# A nanobody against a SnoaL-like protein

The target was a SnoaL-like protein from Gammaproteobacteria.

Target sequence: MPLNKSTIDRFMALFNENRPDVDALMEECYSSQVLFRDPLVERRGRKALARYLKDAYANVIRCEFDYGEPVRGSRQVTIPWTMTLEHRRLARGAPIHVDGITLLQGDTDSIEYHRDYYDAGQLIYENVPLLGSVIRWIRRQAA

Starting nanobody (both chains numbered sequentially): QVQLQESGGGLVQAGGSLRLSCAASGNSDSLRFVGWYRQAPGKEREFVAAIISNGTTVYADSVKGRFTISRDNAKNTVYLQMNSLKPEDTAVYYCASGLGKYWGQGTQVTVSS

Co-folded model of the target and the binder:
Amino acid sequence: MPLNKSTIDRFMALFNENRPDVDALMEECYSSQVLFRDPLVERRGRKALARYLKDAYANVIRCEFDYGEPVRGSRQVTIPWTMTLEHRRLARGAPIHVDGITLLQGDTDSIEYHRDYYDAGQLIYENVPLLGSVIRWIRRQAA
Amino acid sequence: QVQLQESGGGLVQAGGSLRLSCAASGNSDSLRFVGWYRQAPGKEREFVAAIISNGTTVYADSVKGRFTISRDNAKNTVYLQMNSLKPEDTAVYYCASGLGKYWGQGTQVTVSS
């Protein structure tokens, strides 16, 4: 059975709380055997995923998703989004905008696969001042 | 205001190929996040492929390995190369940007057996 609309809506709502309740996400949305993948990591199981999310949010001041229309196919749901992120260690806390897409697969009310696609370089490269200096040095070697 | 225009649809035999184009007009951000979707008669619209910032590509499982999405920023155009076409690929194909805010009018793809 494909994921139902109420599960998808609950997933989006829980991620968009001011402080996401990671334990509620694990209990209400994810299979105990979930496979999670993004540009940075791969994690299997609720425990590993919960730890990753709690760590990722540790220095977040504000994280807000502007979700587009979920598209329900026969085997997966896709949700395009833009994330506005304010983080203590990036861009001096200024808002950063990151585009992405979430692919979900599962059974009725339980997400079994969650994959995020986003430009990790947009998050890191454009908002870390020292990286710009390295790039200028590389350009001089290639000129 | 962003305008999207699809082209390249048509009738093709199973196993054949088509290349769809999505030409964008409007601001310079019109191609930052472009998705291809399709809708067969009597069915829900479904995701096919997307190209997002910095060129990252995403594919639905049903088309992976057969379809390739690409972007030409100089021509302000996104392409969908569709190879090894099957009758179940028959649909109206739409491109969309702005998180589904802007849609083209669609181009019909018909794959005969």

All structures and effects on binding described here came from computation, and none was measured experimentally.

## CDR1 and the surface around target D99

The first step made the edit F33H in CDR1, where the phenylalanine lay against target P80, G100 and I101. It was predicted to be tolerated, and the starting design remained the template. Histidine touched target D99 and I101 and hydrogen-bonded to the backbone of W81 and G100. These polar contacts may have offset the loss of nonpolar packing.

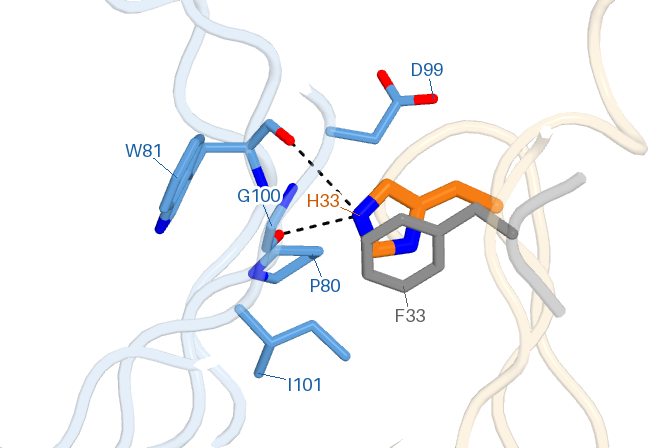
F33H beside target P80, W81, D99, G100 and I101, with the old side chain gray, the new one orange and target residues blue. Dashes in these pictures mark polar contacts in a single prediction; some don't hold up in repeat predictions, and the text doesn't count them.

Next, R32Y removed an arginine that formed a salt bridge with target D99. The variant scored level with the template and was not kept. Tyrosine found no lasting partner, which suggested that this salt bridge contributed little.

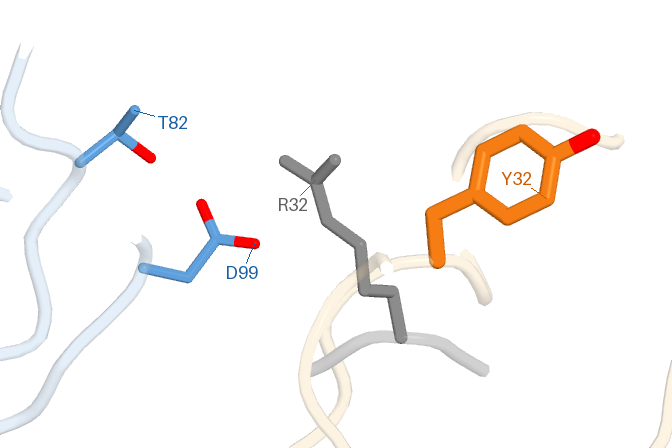
R32Y near target T82 and D99.

## The CDR2 and CDR3 side of the interface

I52V in CDR2 was paired with L99I in CDR3. Binder I52 only grazed target D99, G100, Y117 and Y118, whereas L99 rested on target D66, G68, P80 and W81. The pair was predicted to be tolerated, leaving the template unchanged. Valine made no persistent contact, while isoleucine kept the leucine's partners and added target Y67. That patch apparently accepted either branched hydrocarbon.

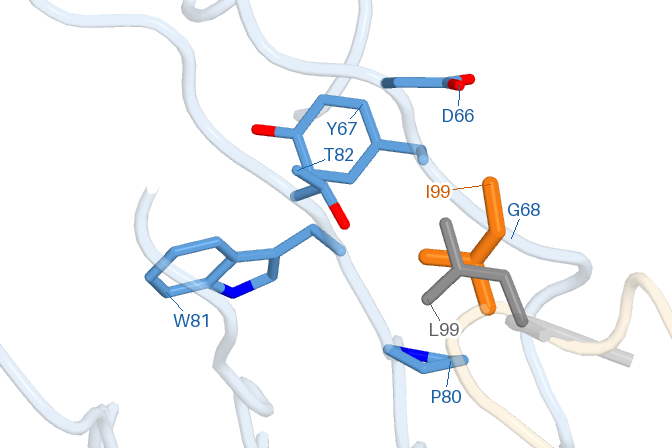
L99I among target D66, Y67, G68, P80, W81 and T82.

## Binder positions 33 and 99, around target P80

F33G deleted the side chain that covered target P80, G100 and I101. It scored far below the template, and the model could no longer place the binder with confidence. Glycine probably left a gap in the interface and may also have loosened CDR1.

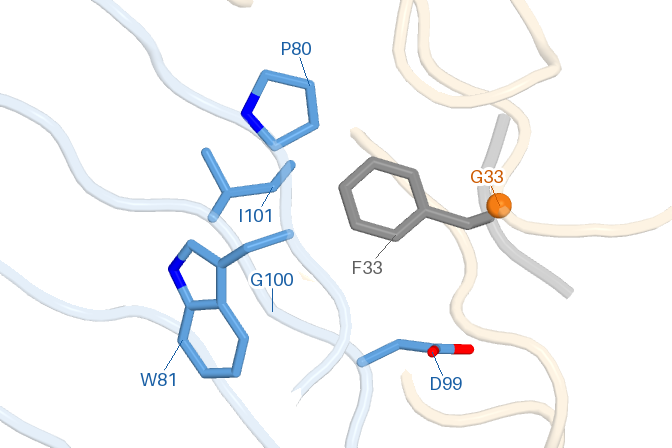
F33G with target P80, W81, D99, G100 and I101.

The following step combined Y59S, at a CDR2 tyrosine with no regular target contact, and L99R, at the leucine on target D66, G68, P80 and W81. Together they were predicted to be severely damaging. No reliable pose emerged. A charge on the leucine's patch was a plausible cause, but losing the tyrosine could also have disturbed the nanobody.

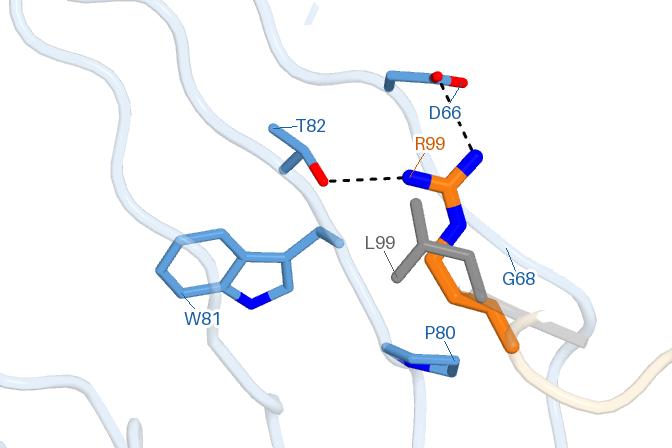
L99R with target D66, G68, P80, W81 and T82.

L99K changed the same leucine on its own. This design scored below the template. Lysine formed a salt bridge with target D66 but gave up G68, P80 and W81. An exposed ion pair was apparently a poor exchange for hydrophobic packing on proline and tryptophan.

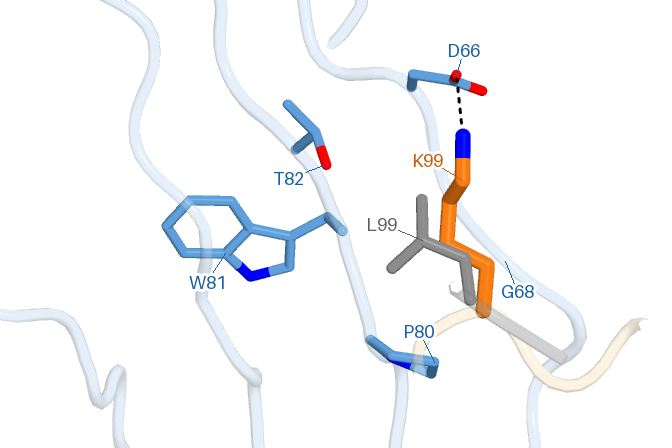
L99K beside target D66, G68, P80, W81 and T82.

## The tip of CDR2

S53A and N54S altered a serine hydrogen-bonded to target D99 and an asparagine hydrogen-bonded to target D119. The pair was predicted to be tolerated but was not carried forward. Alanine only brushed D99, and the new serine touched D119 without bonding to it. Neither hydrogen bond seemed essential, perhaps because water could replace such partners.

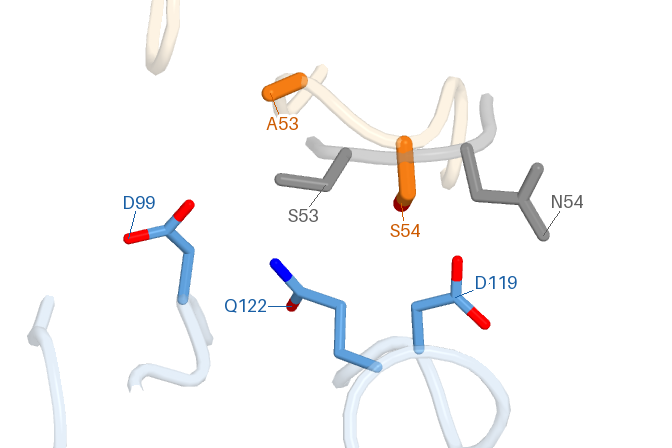
S53A and N54S near target D99, D119 and Q122.

S53H put a ring in place of the serine that bonded to target D99. The prediction was that this would be damaging. Histidine hardly reached D99. Since alanine had also lost the bond without an evident penalty, bulk was the likelier problem.

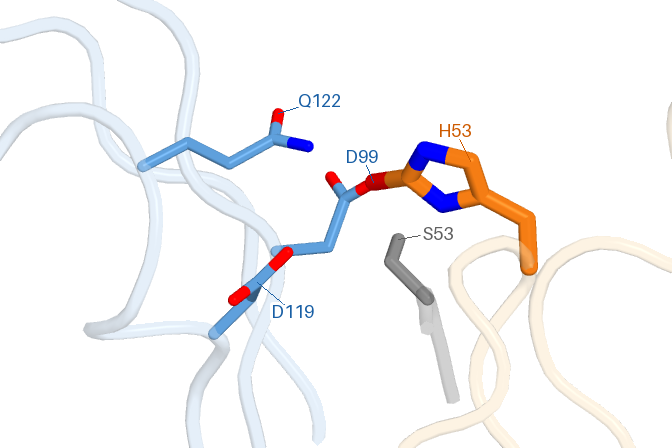
S53H near target D99, D119 and Q122.

## Binder positions 55, 100 and 53

G55R in CDR2 and G100R in CDR3 replaced two binder glycines, neither of which held a steady contact. The design scored above the template and took its place.

R55 only skimmed target D119 and Y125. R100 lay on target V71 and P80 and hydrogen-bonded to T78 and the backbone of E69. CDR2 contacts also shifted: binder I52 settled on target G100 and I101, and binder S53 took over from N54 in bonding to target D119. The added reach of CDR3 was a likely source of the gain, although the two edits were not tested separately.

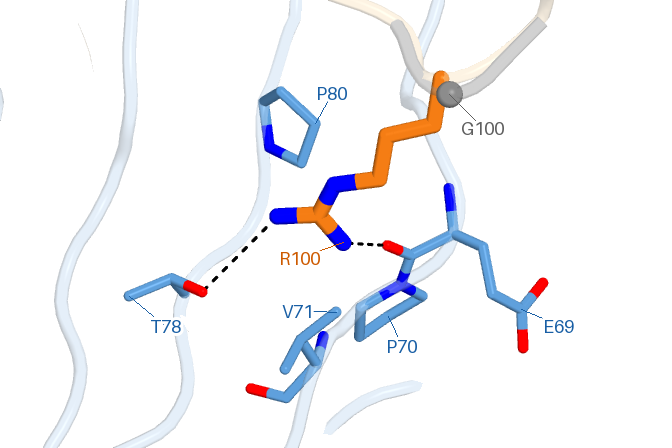
G100R with target E69, P70, V71, T78 and P80.

On this template, S53R replaced the serine now bonded to target D119. It was predicted to be strongly damaging. Arginine reached target Q122 and formed a salt bridge with E126, while binder I52 lost its hold on target I101 and Y117. As with histidine, a large side chain here seemed a poor fit, in this case disturbing the neighbouring packing.

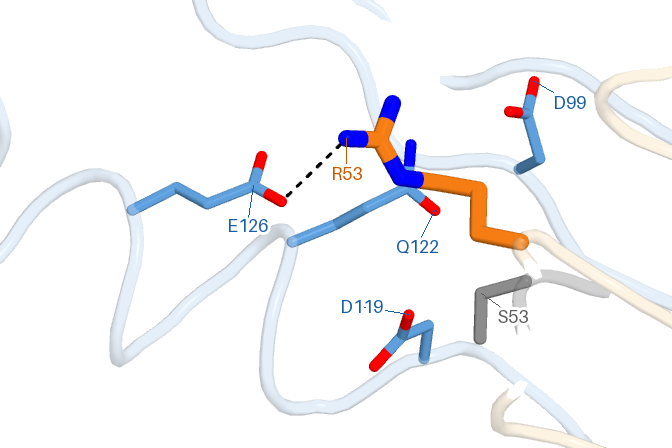
S53R with target D99, D119, Q122 and E126.

## CDR1 and CDR3 on either side of target P80

F33I exchanged the ring, by then resting on target P80, D99 and I101, for a branched aliphatic group. The edit was predicted to be advantageous and entered the template. Isoleucine kept D99 and I101, while binder R32 packed against target D99 and binder R100 against target E69 and T78. A more compact hydrophobic residue may have let the surrounding loops sit closer.

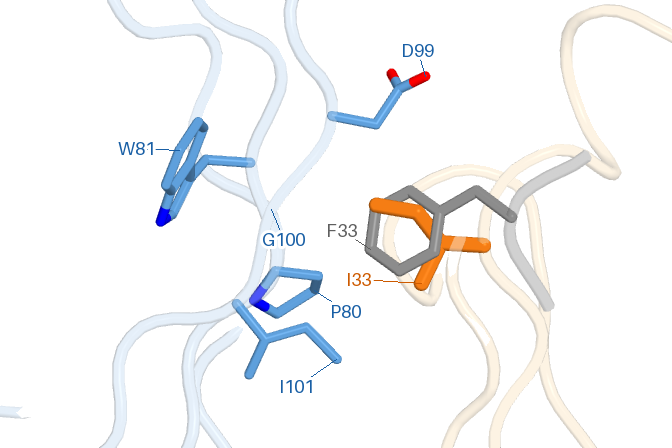
F33I beside target P80, W81, D99, G100 and I101.

R100N shortened the CDR3 residue that touched target E69, V71, T78 and P80 and hydrogen-bonded to E69 and T78. It scored above the template and was adopted. Asparagine retained the bond to the E69 backbone and the packing on E69 and P80. Binder I33 gained contact with target P80, and framework residues Y37 and E44 met target T78 and G73, respectively. A small neutral donor apparently preserved the useful bond while making room for the framework.

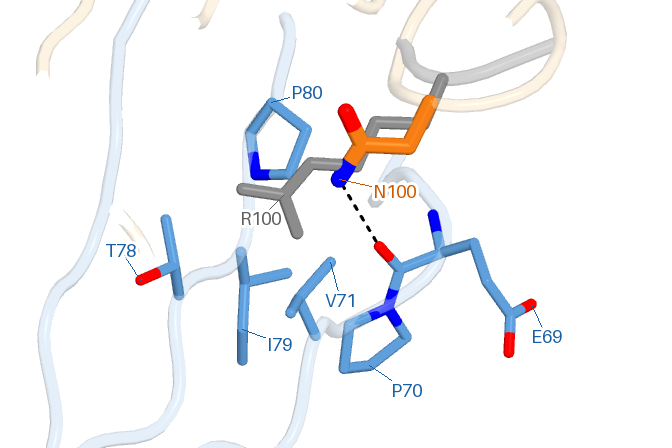
R100N with target E69, P70, V71, T78, I79 and P80.

I33R introduced a charge where isoleucine covered target P80, D99 and I101. The result fell far below the template's score. Arginine formed a salt bridge with D99 and hydrogen bonds to target T82 and the backbone of W81 and G100. However, it left P80 and I101, and binder E46 lost target G73 and S74. Histidine had made similar backbone bonds without a penalty, so arginine's length and the cost of burying its charge were the likely difficulties.

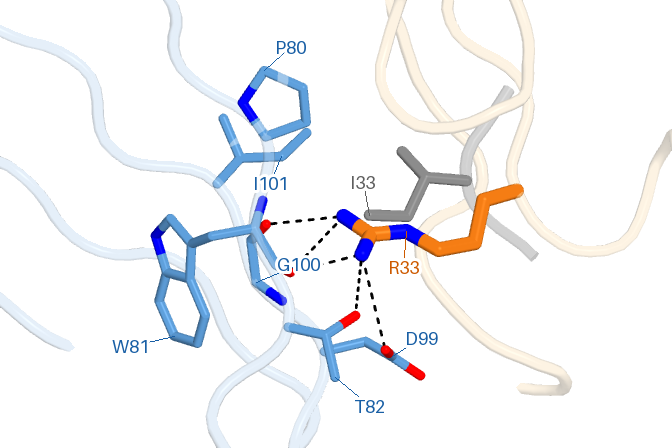
I33R among target P80, W81, T82, D99, G100 and I101.

## The base of CDR2

A50G removed a methyl group that was only marginally in contact with target I101. It was predicted to be tolerated, and the template kept alanine. Glycine remained just as marginal, suggesting that the methyl did little at the interface.

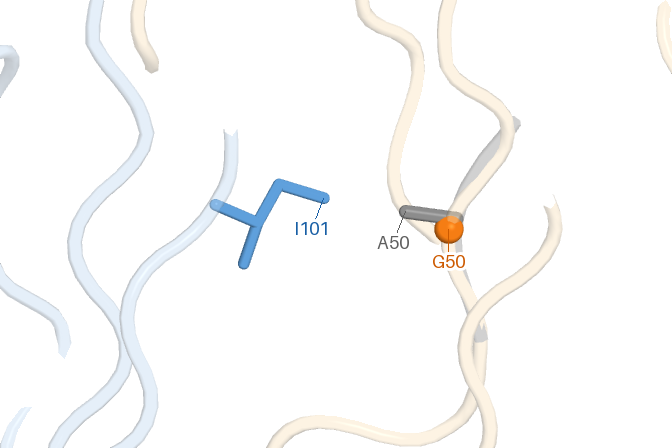
A50G beside target I101.

## CDR3 and the backbone of target E69

N100D replaced the asparagine that touched target E69 and P80 and bonded to the E69 backbone. It scored below the template. Aspartate held no stable contact, and binder L99, Y37 and T56 lost target D66, T78 and Y118, respectively. Unlike asparagine and arginine, its side chain could not donate a hydrogen bond, and its charge was probably repelled by target E69 and D66.

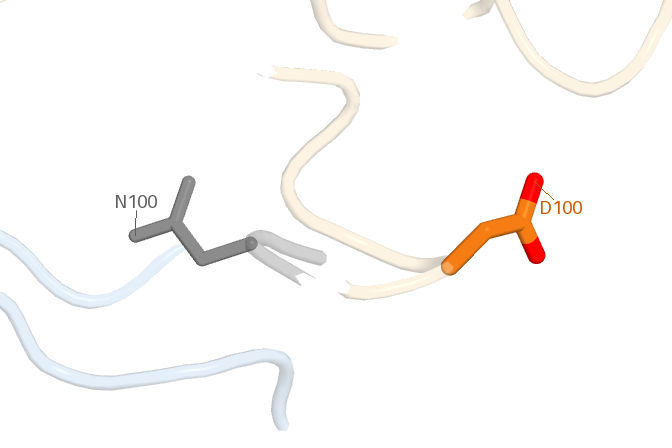
N100D, with the earlier binder superimposed on the new pose and no target residue near enough to be drawn.

## The assembled interface

The best design carried F33I, G55R and G100N, the last reached by way of arginine. It scored far above the starting nanobody, and its interface was predicted with confidence. In this model, binder R55 formed a salt bridge with target D119.

Final sequence: QVQLQESGGGLVQAGGSLRLSCAASGNSDSLRIVGWYRQAPGKEREFVAAIISNRTTVYADSVKGRFTISRDNAKNTVYLQMNSLKPEDTAVYYCASGLNKYWGQGTQVTVSS

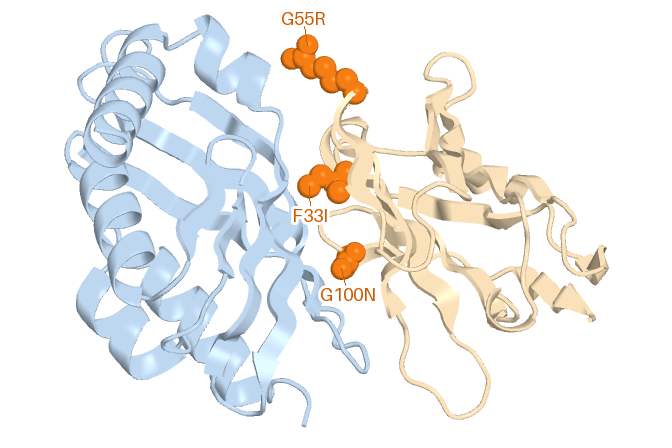
The whole final complex, with the target pale blue, the binder pale orange and side chains that differ from the start as orange spheres.

## What the target favored

The predictions favored hydrophobic packing around target P80. At binder position 33, facing P80, D99 and I101, isoleucine did best, with phenylalanine and histidine acceptable. Position 99, facing P80 and W81, suited leucine and apparently isoleucine. Position 100 favored a short, neutral hydrogen-bond donor beside the backbone of target E69.

In CDR2, the predictions favored a small residue at 53. Binder I52 packed against target I101 and Y117, and R55 complemented target D119, though neither contribution was isolated. Framework residues 37, 44–47 and 103 extended the modelled contact around target V71, G73, S74 and T78, but were never varied.

The choices to avoid were glycine or arginine at 33, lysine and probably arginine at 99, bulky residues at 53, and aspartate at 100. New salt bridges from positions 33, 53 and 99 did not improve predicted binding, and each came at the expense of existing packing.